Reading the interface between MraZ and a minibinder

How does a small protein cover an oily patch while accommodating the charged side chains around it? That is the problem at this site on MraZ, a transcriptional regulator from Alphaproteobacteria, where aromatic and aliphatic residues lie among arginines, lysines and carboxylates. The binder is a 70-residue helical miniprotein. All complexes here are computed models, and all outcomes are predictions rather than measurements.

Target sequence: MNKVDRKGRVSVPAQFRAALSDAPYQGVIAYPSLKDPAIDVFGRSMLEELNERRLDKTLSDGEFEQALLGTNNIIDTVMAMAYELPFDKEGRILLPDTLAKEAGISNRATFVGRGTRFQIWAPDNFNTNHQNAITALRAKLHDQGIDP

Starting binder sequence: SEEEERRKLIALIENLIIADMFGDDEAIEVVVKLIKERVTDPEVARLLEEALRTGSIRVYDEAIEKVRSQ

A model of the two together, with the target as the first chain:
Amino acid sequence: MNKVDRKGRVSVPAQFRAALSDAPYQGVIAYPSLKDPAIDVFGRSMLEELNERRLDKTLSDGEFEQALLGTNNIIDTVMAMAYELPFDKEGRILLPDTLAKEAGISNRATFVGRGTRFQIWAPDNFNTNHQNAITALRAKLHDQGIDP
Amino acid sequence: SEEEERRKLIALIENLIIADMFGDDEAIEVVVKLIKERVTDPEVARLLEEALRTGSIRVYDEAIEKVRSQ
Repeated sequence: MNKVDRKGRVSVPAQFRAALSDAPYQGVIAYPSLKDPAIDVFGRSMLEELNERRLDKTLSDGEFEQALLGTNNIIDTVMAMAYELPFDKEGRILLPDTLAKEAGISNRATFVGRGTRFQIWAPDNFNTNHQNAITALRAKLHDQGIDP
Repeated sequence: SEEEERRKLIALIENLIIADMFGDDEAIEVVVKLIKERVTDPEVARLLEEALRTGSIRVYDEAIEKVRSQ
């Protein structure tokens, strides 16, 4: 859990900065998560790679059209909403007020990794979300006859 | 053709990568269903299950290369 100062600066943990060590851009691409009350974060090179992977429409046919439109639309949406947040000399980023408010972040932030990306959470939202996920998993296992 | 079917499966896996990386669960469900209708190699299925569990693009790329090599 990292402190957010009055201007909105927060240190990005070293393990997440190390994931960007070979990238030409020293900073992150951040946007409001479409699914969680959190901020989703990628490195610039990763977002560029995903953008390059999106399908050329000449390869698709009508049976794939709905799936392709969905994933291409999400990349365009993220590119339109994204903030480019450079690291300062001390490895901090400045969270724009709008982005922090949408995620409920004030004076503390929790960083959570998932594969090739990470999220920034308000600690209370993270704790609530984590408990809800545990509760839902236990209920699902119970319904399937698997005793916790 | 077999080559066309391989290209379609690879395209679906590329689509799954994008949906997974952005956490679009509705798209993931649709694309996984389409992949299950087409995948025949158990090793490709295993790699895709691992990729979804870990979020690793490298593992997705292993699945793509396995499909290409067939």

Each trial is compared with the reference, the best design so far, which at first is the starting binder. Changes are always made in the binder.

Does the A27T and R38V variant weaken or strengthen the association with the target? It is predicted to weaken it. In the binder's second helix, Arg38 lies against target Phe64, while Ala27 has no steady partner. Valine may be too short to reach that ring, but the variant cannot be placed reliably, and neither change can be blamed alone.

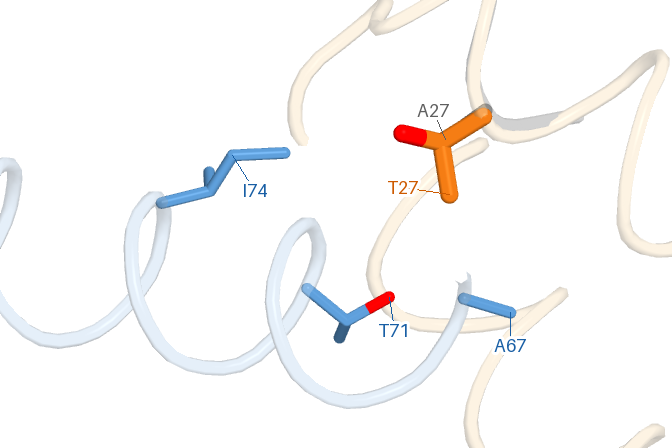
A27T is shown near target Ala67, Thr71 and Ile74, with the old side chain gray, the new one orange and target residues blue. These views use one predicted model apiece and draw its polar contacts as dashes; the discussion ignores those that don't recur across predictions.

Does binding survive I18M and R38Y intact? No, predicted binding weakens. Ile18, on the binder's first helix, touches target Arg54, Thr71 and Ile75. Flexible methionine may fill that space less well, or tyrosine may fit poorly beside target Phe64. With no dependable model of the variant, both explanations stay open.

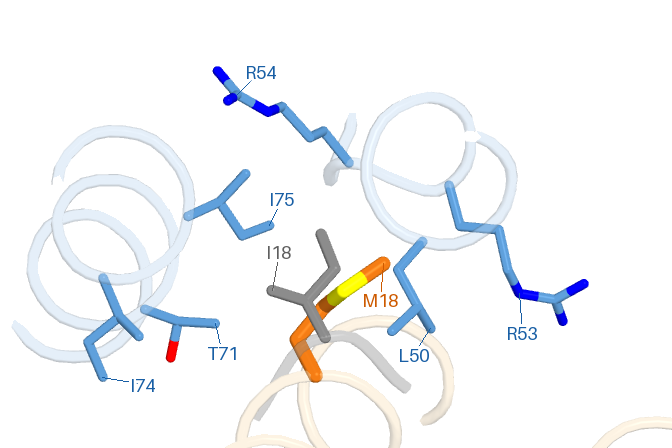
I18M is shown with target Arg54, Thr71 and Ile75.

Can the N15S variant out-bind the reference? No, it is predicted to fall short. Binder Asn15, in the first helix, rests on target Leu68 and hydrogen-bonds to target Thr71. Serine is also polar but may lack the reach, although its placement is uncertain.

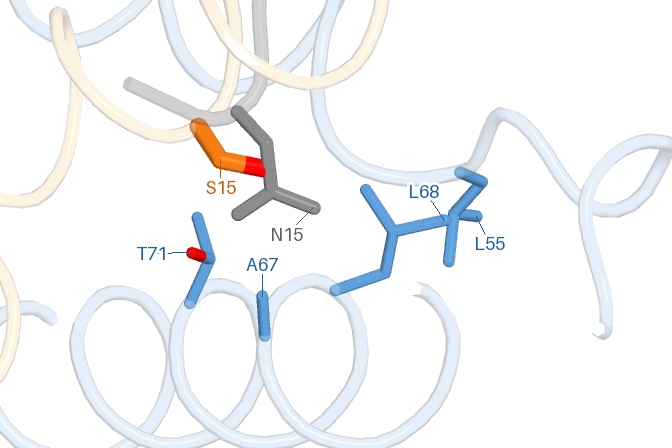
N15S appears beside target Leu68 and Thr71.

Does M21F weaken or strengthen the association? It strengthens it in the prediction and becomes the reference. Met21, in the binder's first helix, contacts target Phe42 and Leu50 and makes a backbone hydrogen bond to target Arg117. Phenylalanine keeps all of these and, as the binder shifts, adds packing against target Met46 and Arg117. The broad, rigid ring probably covers this largely nonpolar surface more fully.

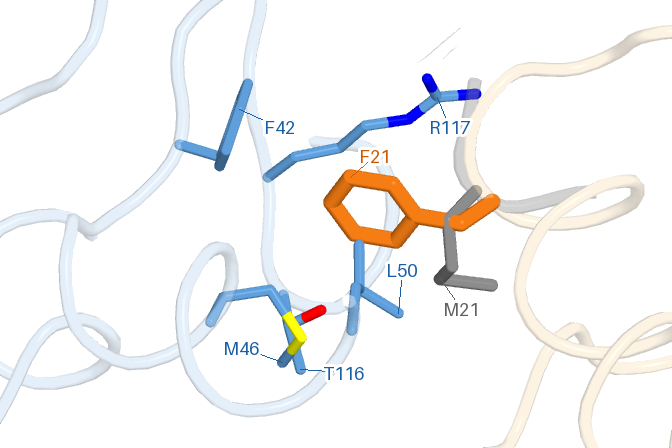
M21F is shown among target Phe42, Met46, Leu50 and Arg117.

Does binding survive I17Q intact? No, it is predicted to weaken sharply. Ile17, on the binder's first helix, leans on target Arg53. Arginine has a hydrocarbon stem beneath its charged tip, which may suit isoleucine better than polar glutamine. The variant yields no trustworthy arrangement to check this against.

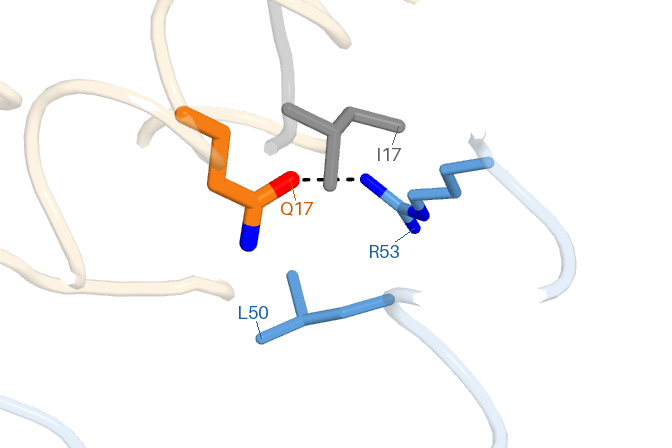
I17Q appears with target Leu50 and Arg53.

Can F22M out-bind the reference? No, its predicted binding falls far short. Phe22, also on the binder's first helix, nestles among target Phe42, Leu50, Ile74, Ile75 and Val78. Methionine's contacts are unresolved, but the loss suggests that being hydrophobic is not enough here.

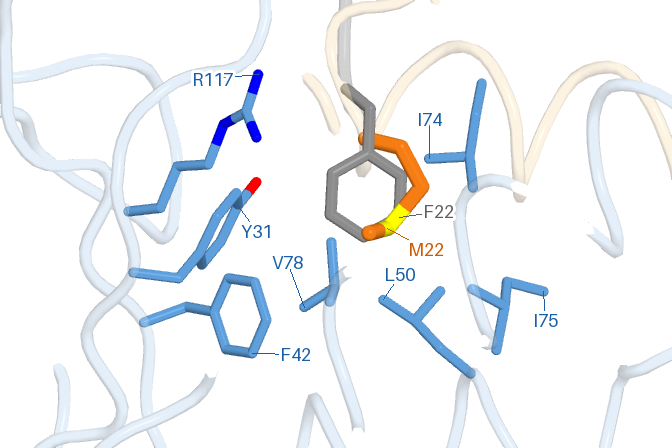
F22M is shown among target Phe42, Leu50, Ile74, Ile75 and Val78.

Does D25Q weaken or strengthen the association? It does neither in the prediction, so the reference stays. Asp25, in the binder's second helix, forms a salt bridge with target Lys35, whereas glutamine finds no lasting partner. The binder shifts, and its Phe22 gains contact with target Tyr31. Either the bridge is worth little or the new packing offsets its loss.

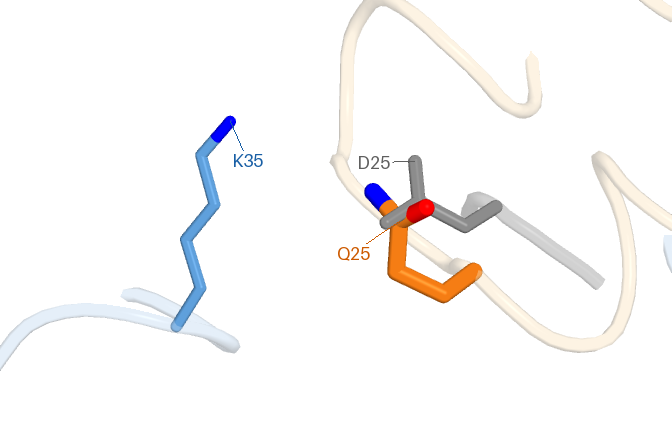
D25Q appears with target Lys35.

Does binding survive F22I intact? No, computed binding weakens greatly. Isoleucine is shorter than phenylalanine and branches near the backbone, so it probably cannot span the hydrophobic pocket that binder Phe22 occupies. Where the variant would sit is unclear.

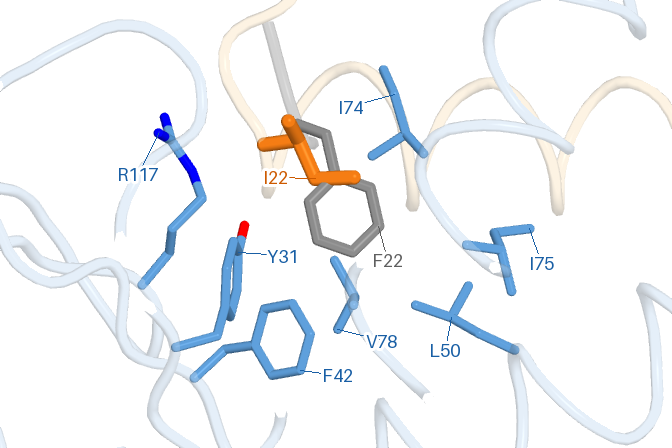
F22I is shown with target Phe42, Leu50, Ile74 and Val78.

Can E14Y out-bind the reference? No, it is expected to fall short. Glu14, on the binder's first helix, both lies against target Arg53 and forms a salt bridge with it. Tyrosine removes the charge and adds bulk, and without a reliable model of the complex those effects cannot be separated.

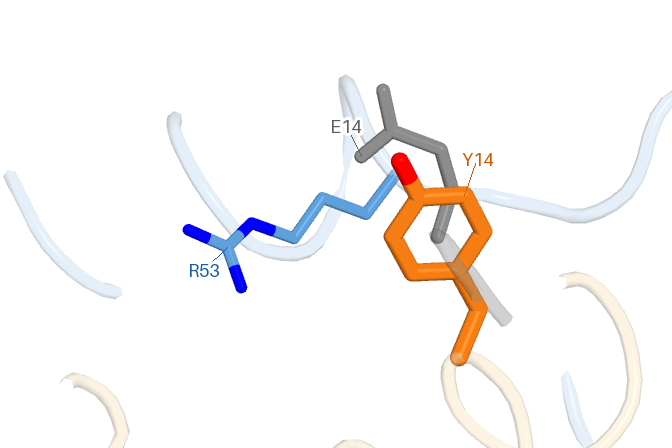
E14Y appears beside target Arg53.

Does D24A weaken or strengthen the association? It greatly strengthens the predicted association and joins M21F in the reference. This binder loop position touches target Ile74 before and after the change. Holding a carboxylate against a nonpolar side chain costs it favorable contact with water, a penalty that alanine plausibly removes. The binder also shifts, bringing its Phe22 against target Tyr31.

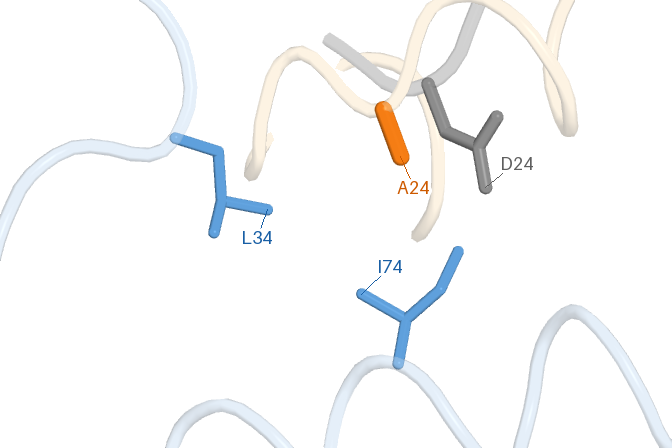
D24A is shown near target Leu34 and Ile74.

Does binding survive N15D intact? Yes, predicted binding is about the same, and the change is not kept. In the current reference, binder Asn15 touches target Leu68 and Thr71. Aspartate retains both contacts and adds a hydrogen bond to that threonine, while binder Ile18 loses contact with target Arg54. The gain and loss may cancel.

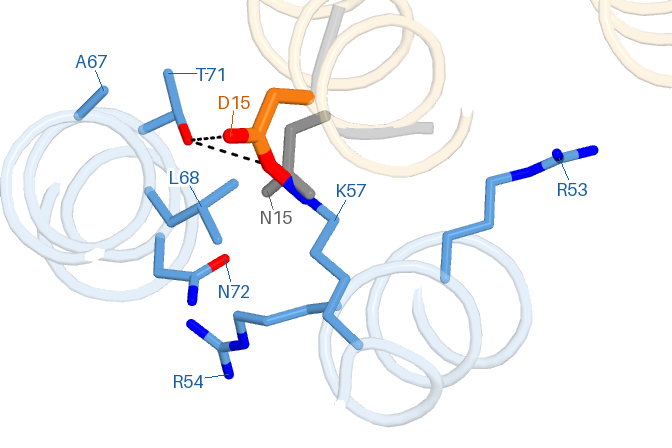
N15D appears with target Arg54, Leu68 and Thr71.

Can F21L out-bind the reference? No, it falls far short in the prediction. Binder Phe21 spans target Phe42, Met46, Leu50 and Arg117, while the leucine variant has no well-defined placement. Since phenylalanine also outranks methionine here, the ring's size and flatness seem to matter.

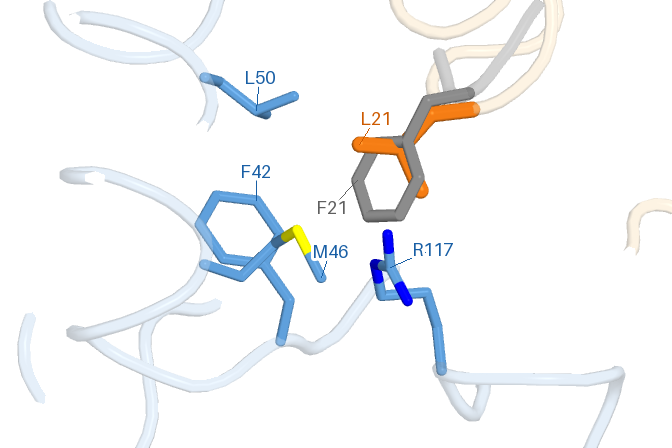
F21L is shown among target Phe42, Met46, Leu50 and Arg117.

Does pairing F22L with I57F weaken or strengthen the association? It is predicted to weaken it severely. Binder Leu22 stays in the pocket, touching target Ile75 and making a backbone hydrogen bond to target Tyr31, but loses the ring's packing against target Tyr31 and Phe42. In the binder's fourth helix, Phe57 keeps isoleucine's contact with target Met46 and adds target Glu49 and Leu50. Earlier trials make F22L the likelier cause, but the binder shifts and neither change is tested alone.

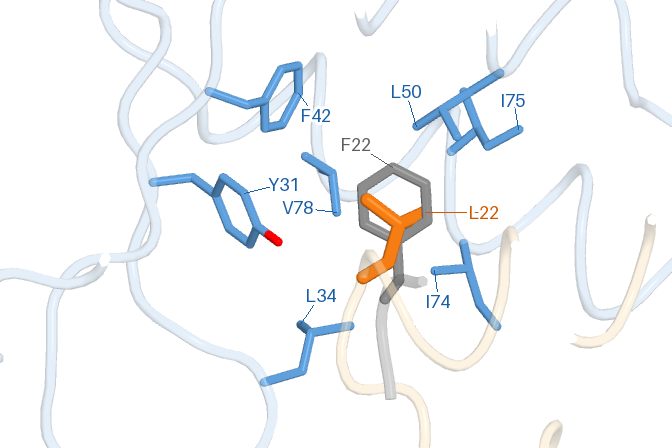
F22L appears with target Tyr31, Phe42, Leu50 and Ile75.

Does binding survive I18N intact? No, modelled binding drops steeply. In the reference, binder Ile18 meets target Arg53, Arg54 and Ile75. Asparagine keeps only the last of these, though it also touches target Leu50 and hydrogen-bonds to its backbone. That bond apparently cannot repay the lost packing and the cost of putting an amide in oily surroundings.

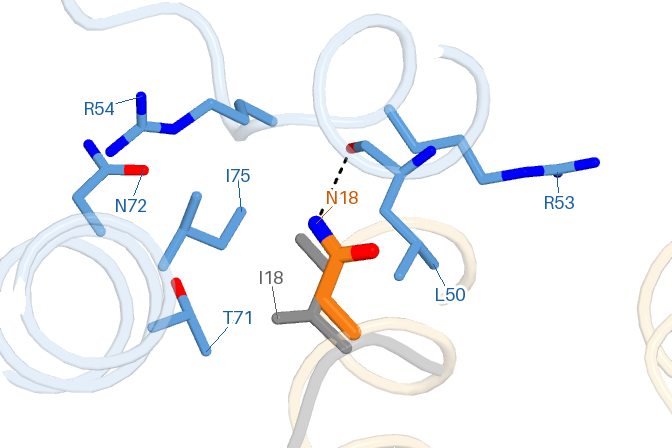
I18N is shown with target Leu50, Arg53, Arg54 and Ile75.

Can the L12I and N15W variant out-bind the reference? No, the prediction is a tie, and the reference stands. At binder position 12, in the first helix, isoleucine keeps the contact with target Phe64 and adds target Leu68. Binder Trp15 retains target Leu68 and Thr71 and reaches target Asn72. The contacts do not explain why this extra packing brings no benefit.

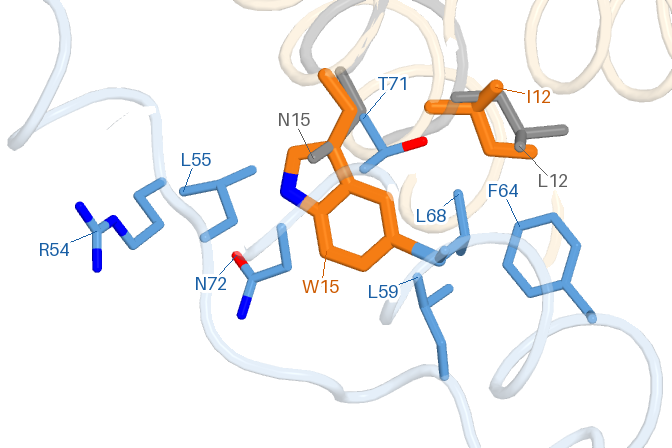
N15W and L12I appear with target Phe64, Leu68, Thr71 and Asn72.

Does combining E14N with D25K weaken or strengthen the association? It strengthens the predicted association, and both changes enter the reference. Binder Glu14 by now only rests against target Arg53, without its earlier salt bridge; asparagine keeps that contact and adds a hydrogen bond. Binder Lys25 gives up aspartate's bridge to target Lys35 and has no steady partner, while binder Arg7 gains contact with target Leu59. The new hydrogen bond may help, but the credit belongs to the pair.

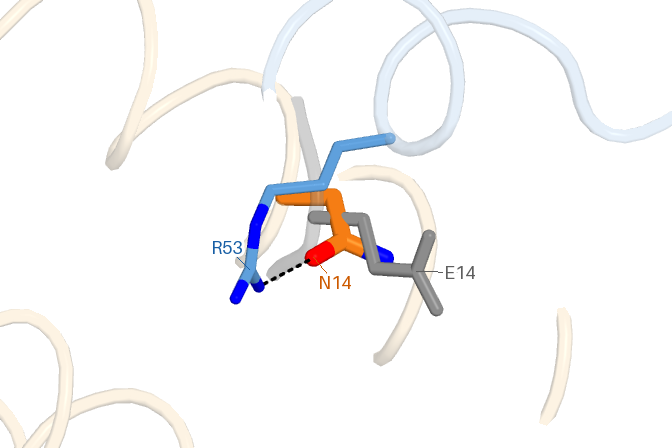
E14N is shown beside target Arg53.

Does binding survive I17W intact? No, it is predicted to weaken. Binder Ile17 touches only target Arg53, whereas tryptophan also reaches target Met46, Glu49 and Leu50. Other contacts appear, including a salt bridge from binder Arg38 to target Glu63, but binder Arg7, Leu12 and Ile18 lose target Leu59, Leu68 and Ile74, respectively. The large ring may gain local contact at the expense of the wider fit.

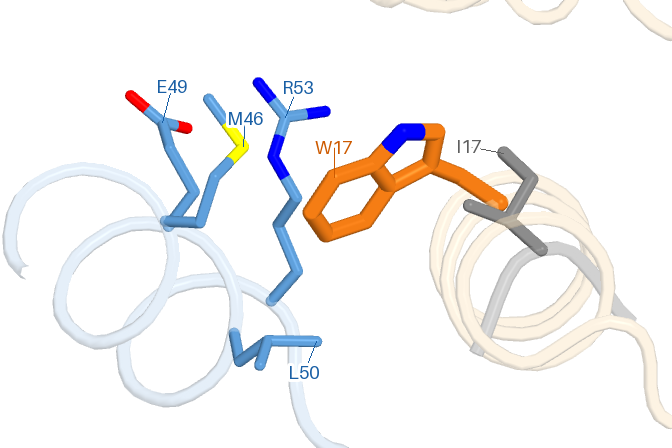
I17W appears among target Met46, Glu49, Leu50 and Arg53.

Can F22V out-bind the reference? No, its computed binding falls far short. Binder Phe22 contacts target Tyr31, Phe42, Leu50, Ile74 and Val78, but valine reaches only target Leu34 and Ile74. Binder Ile18 also loses target Ile74. Valine appears much too small for the pocket.

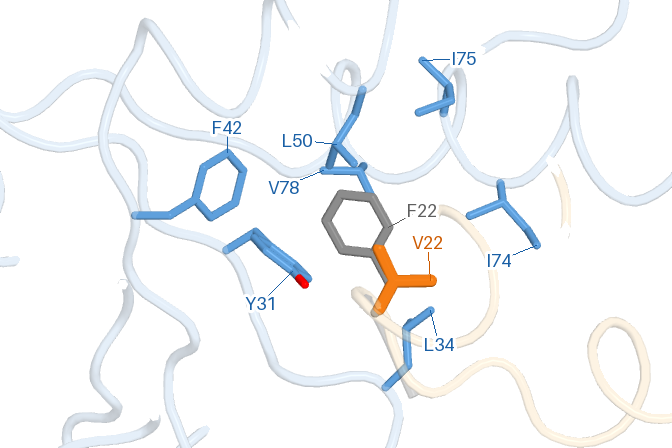
F22V is shown with target Tyr31, Leu34, Phe42 and Ile74.

The best design overall carries E14N, M21F, D24A and D25K. It is predicted to bind far better than the starting binder, and its interface is modelled with confidence.

Final binder sequence: SEEEERRKLIALINNLIIADFFGAKEAIEVVVKLIKERVTDPEVARLLEEALRTGSIRVYDEAIEKVRSQ

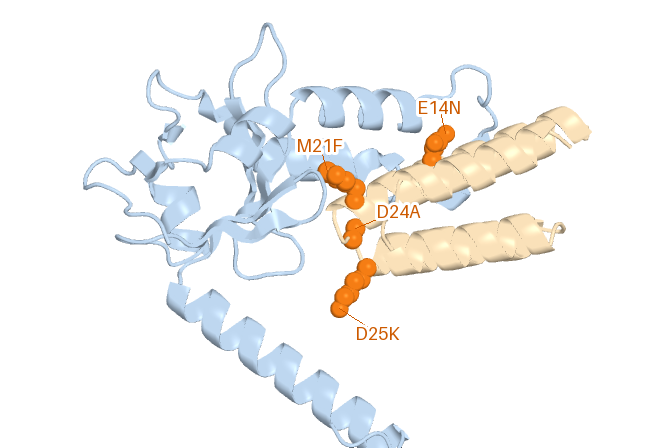
The whole final complex is shown with the target pale blue, the binder pale orange and the side chains that differ from the start as orange spheres.

What, then, does this target want from a binder? The predictions favor a first helix that presents phenylalanines at positions 21 and 22, one against target Phe42, Met46, Leu50 and Arg117, the other in the pocket lined by target Tyr31, Phe42, Leu50, Ile74 and Val78. Beside them, they favor isoleucines at binder positions 17 and 18, against target Arg53 and its neighbors, and small, nonpolar alanine at position 24 next to target Ile74.

The rest is more permissive. Binder Asn14, hydrogen-bonded to target Arg53, is favored in combination with binder Lys25, and the salt bridge to target Lys35 appears dispensable. Binder position 15 accepts aspartate, or tryptophan alongside L12I, though serine fares worse. Within the binder, the predictions argue against nonaromatic replacements at 21 or 22, polar amides at 17 or 18, bulky rings at 14 or 17, and a carboxylate at 24. Throughout, they favor matching the shape and polarity of the site over simply adding contacts.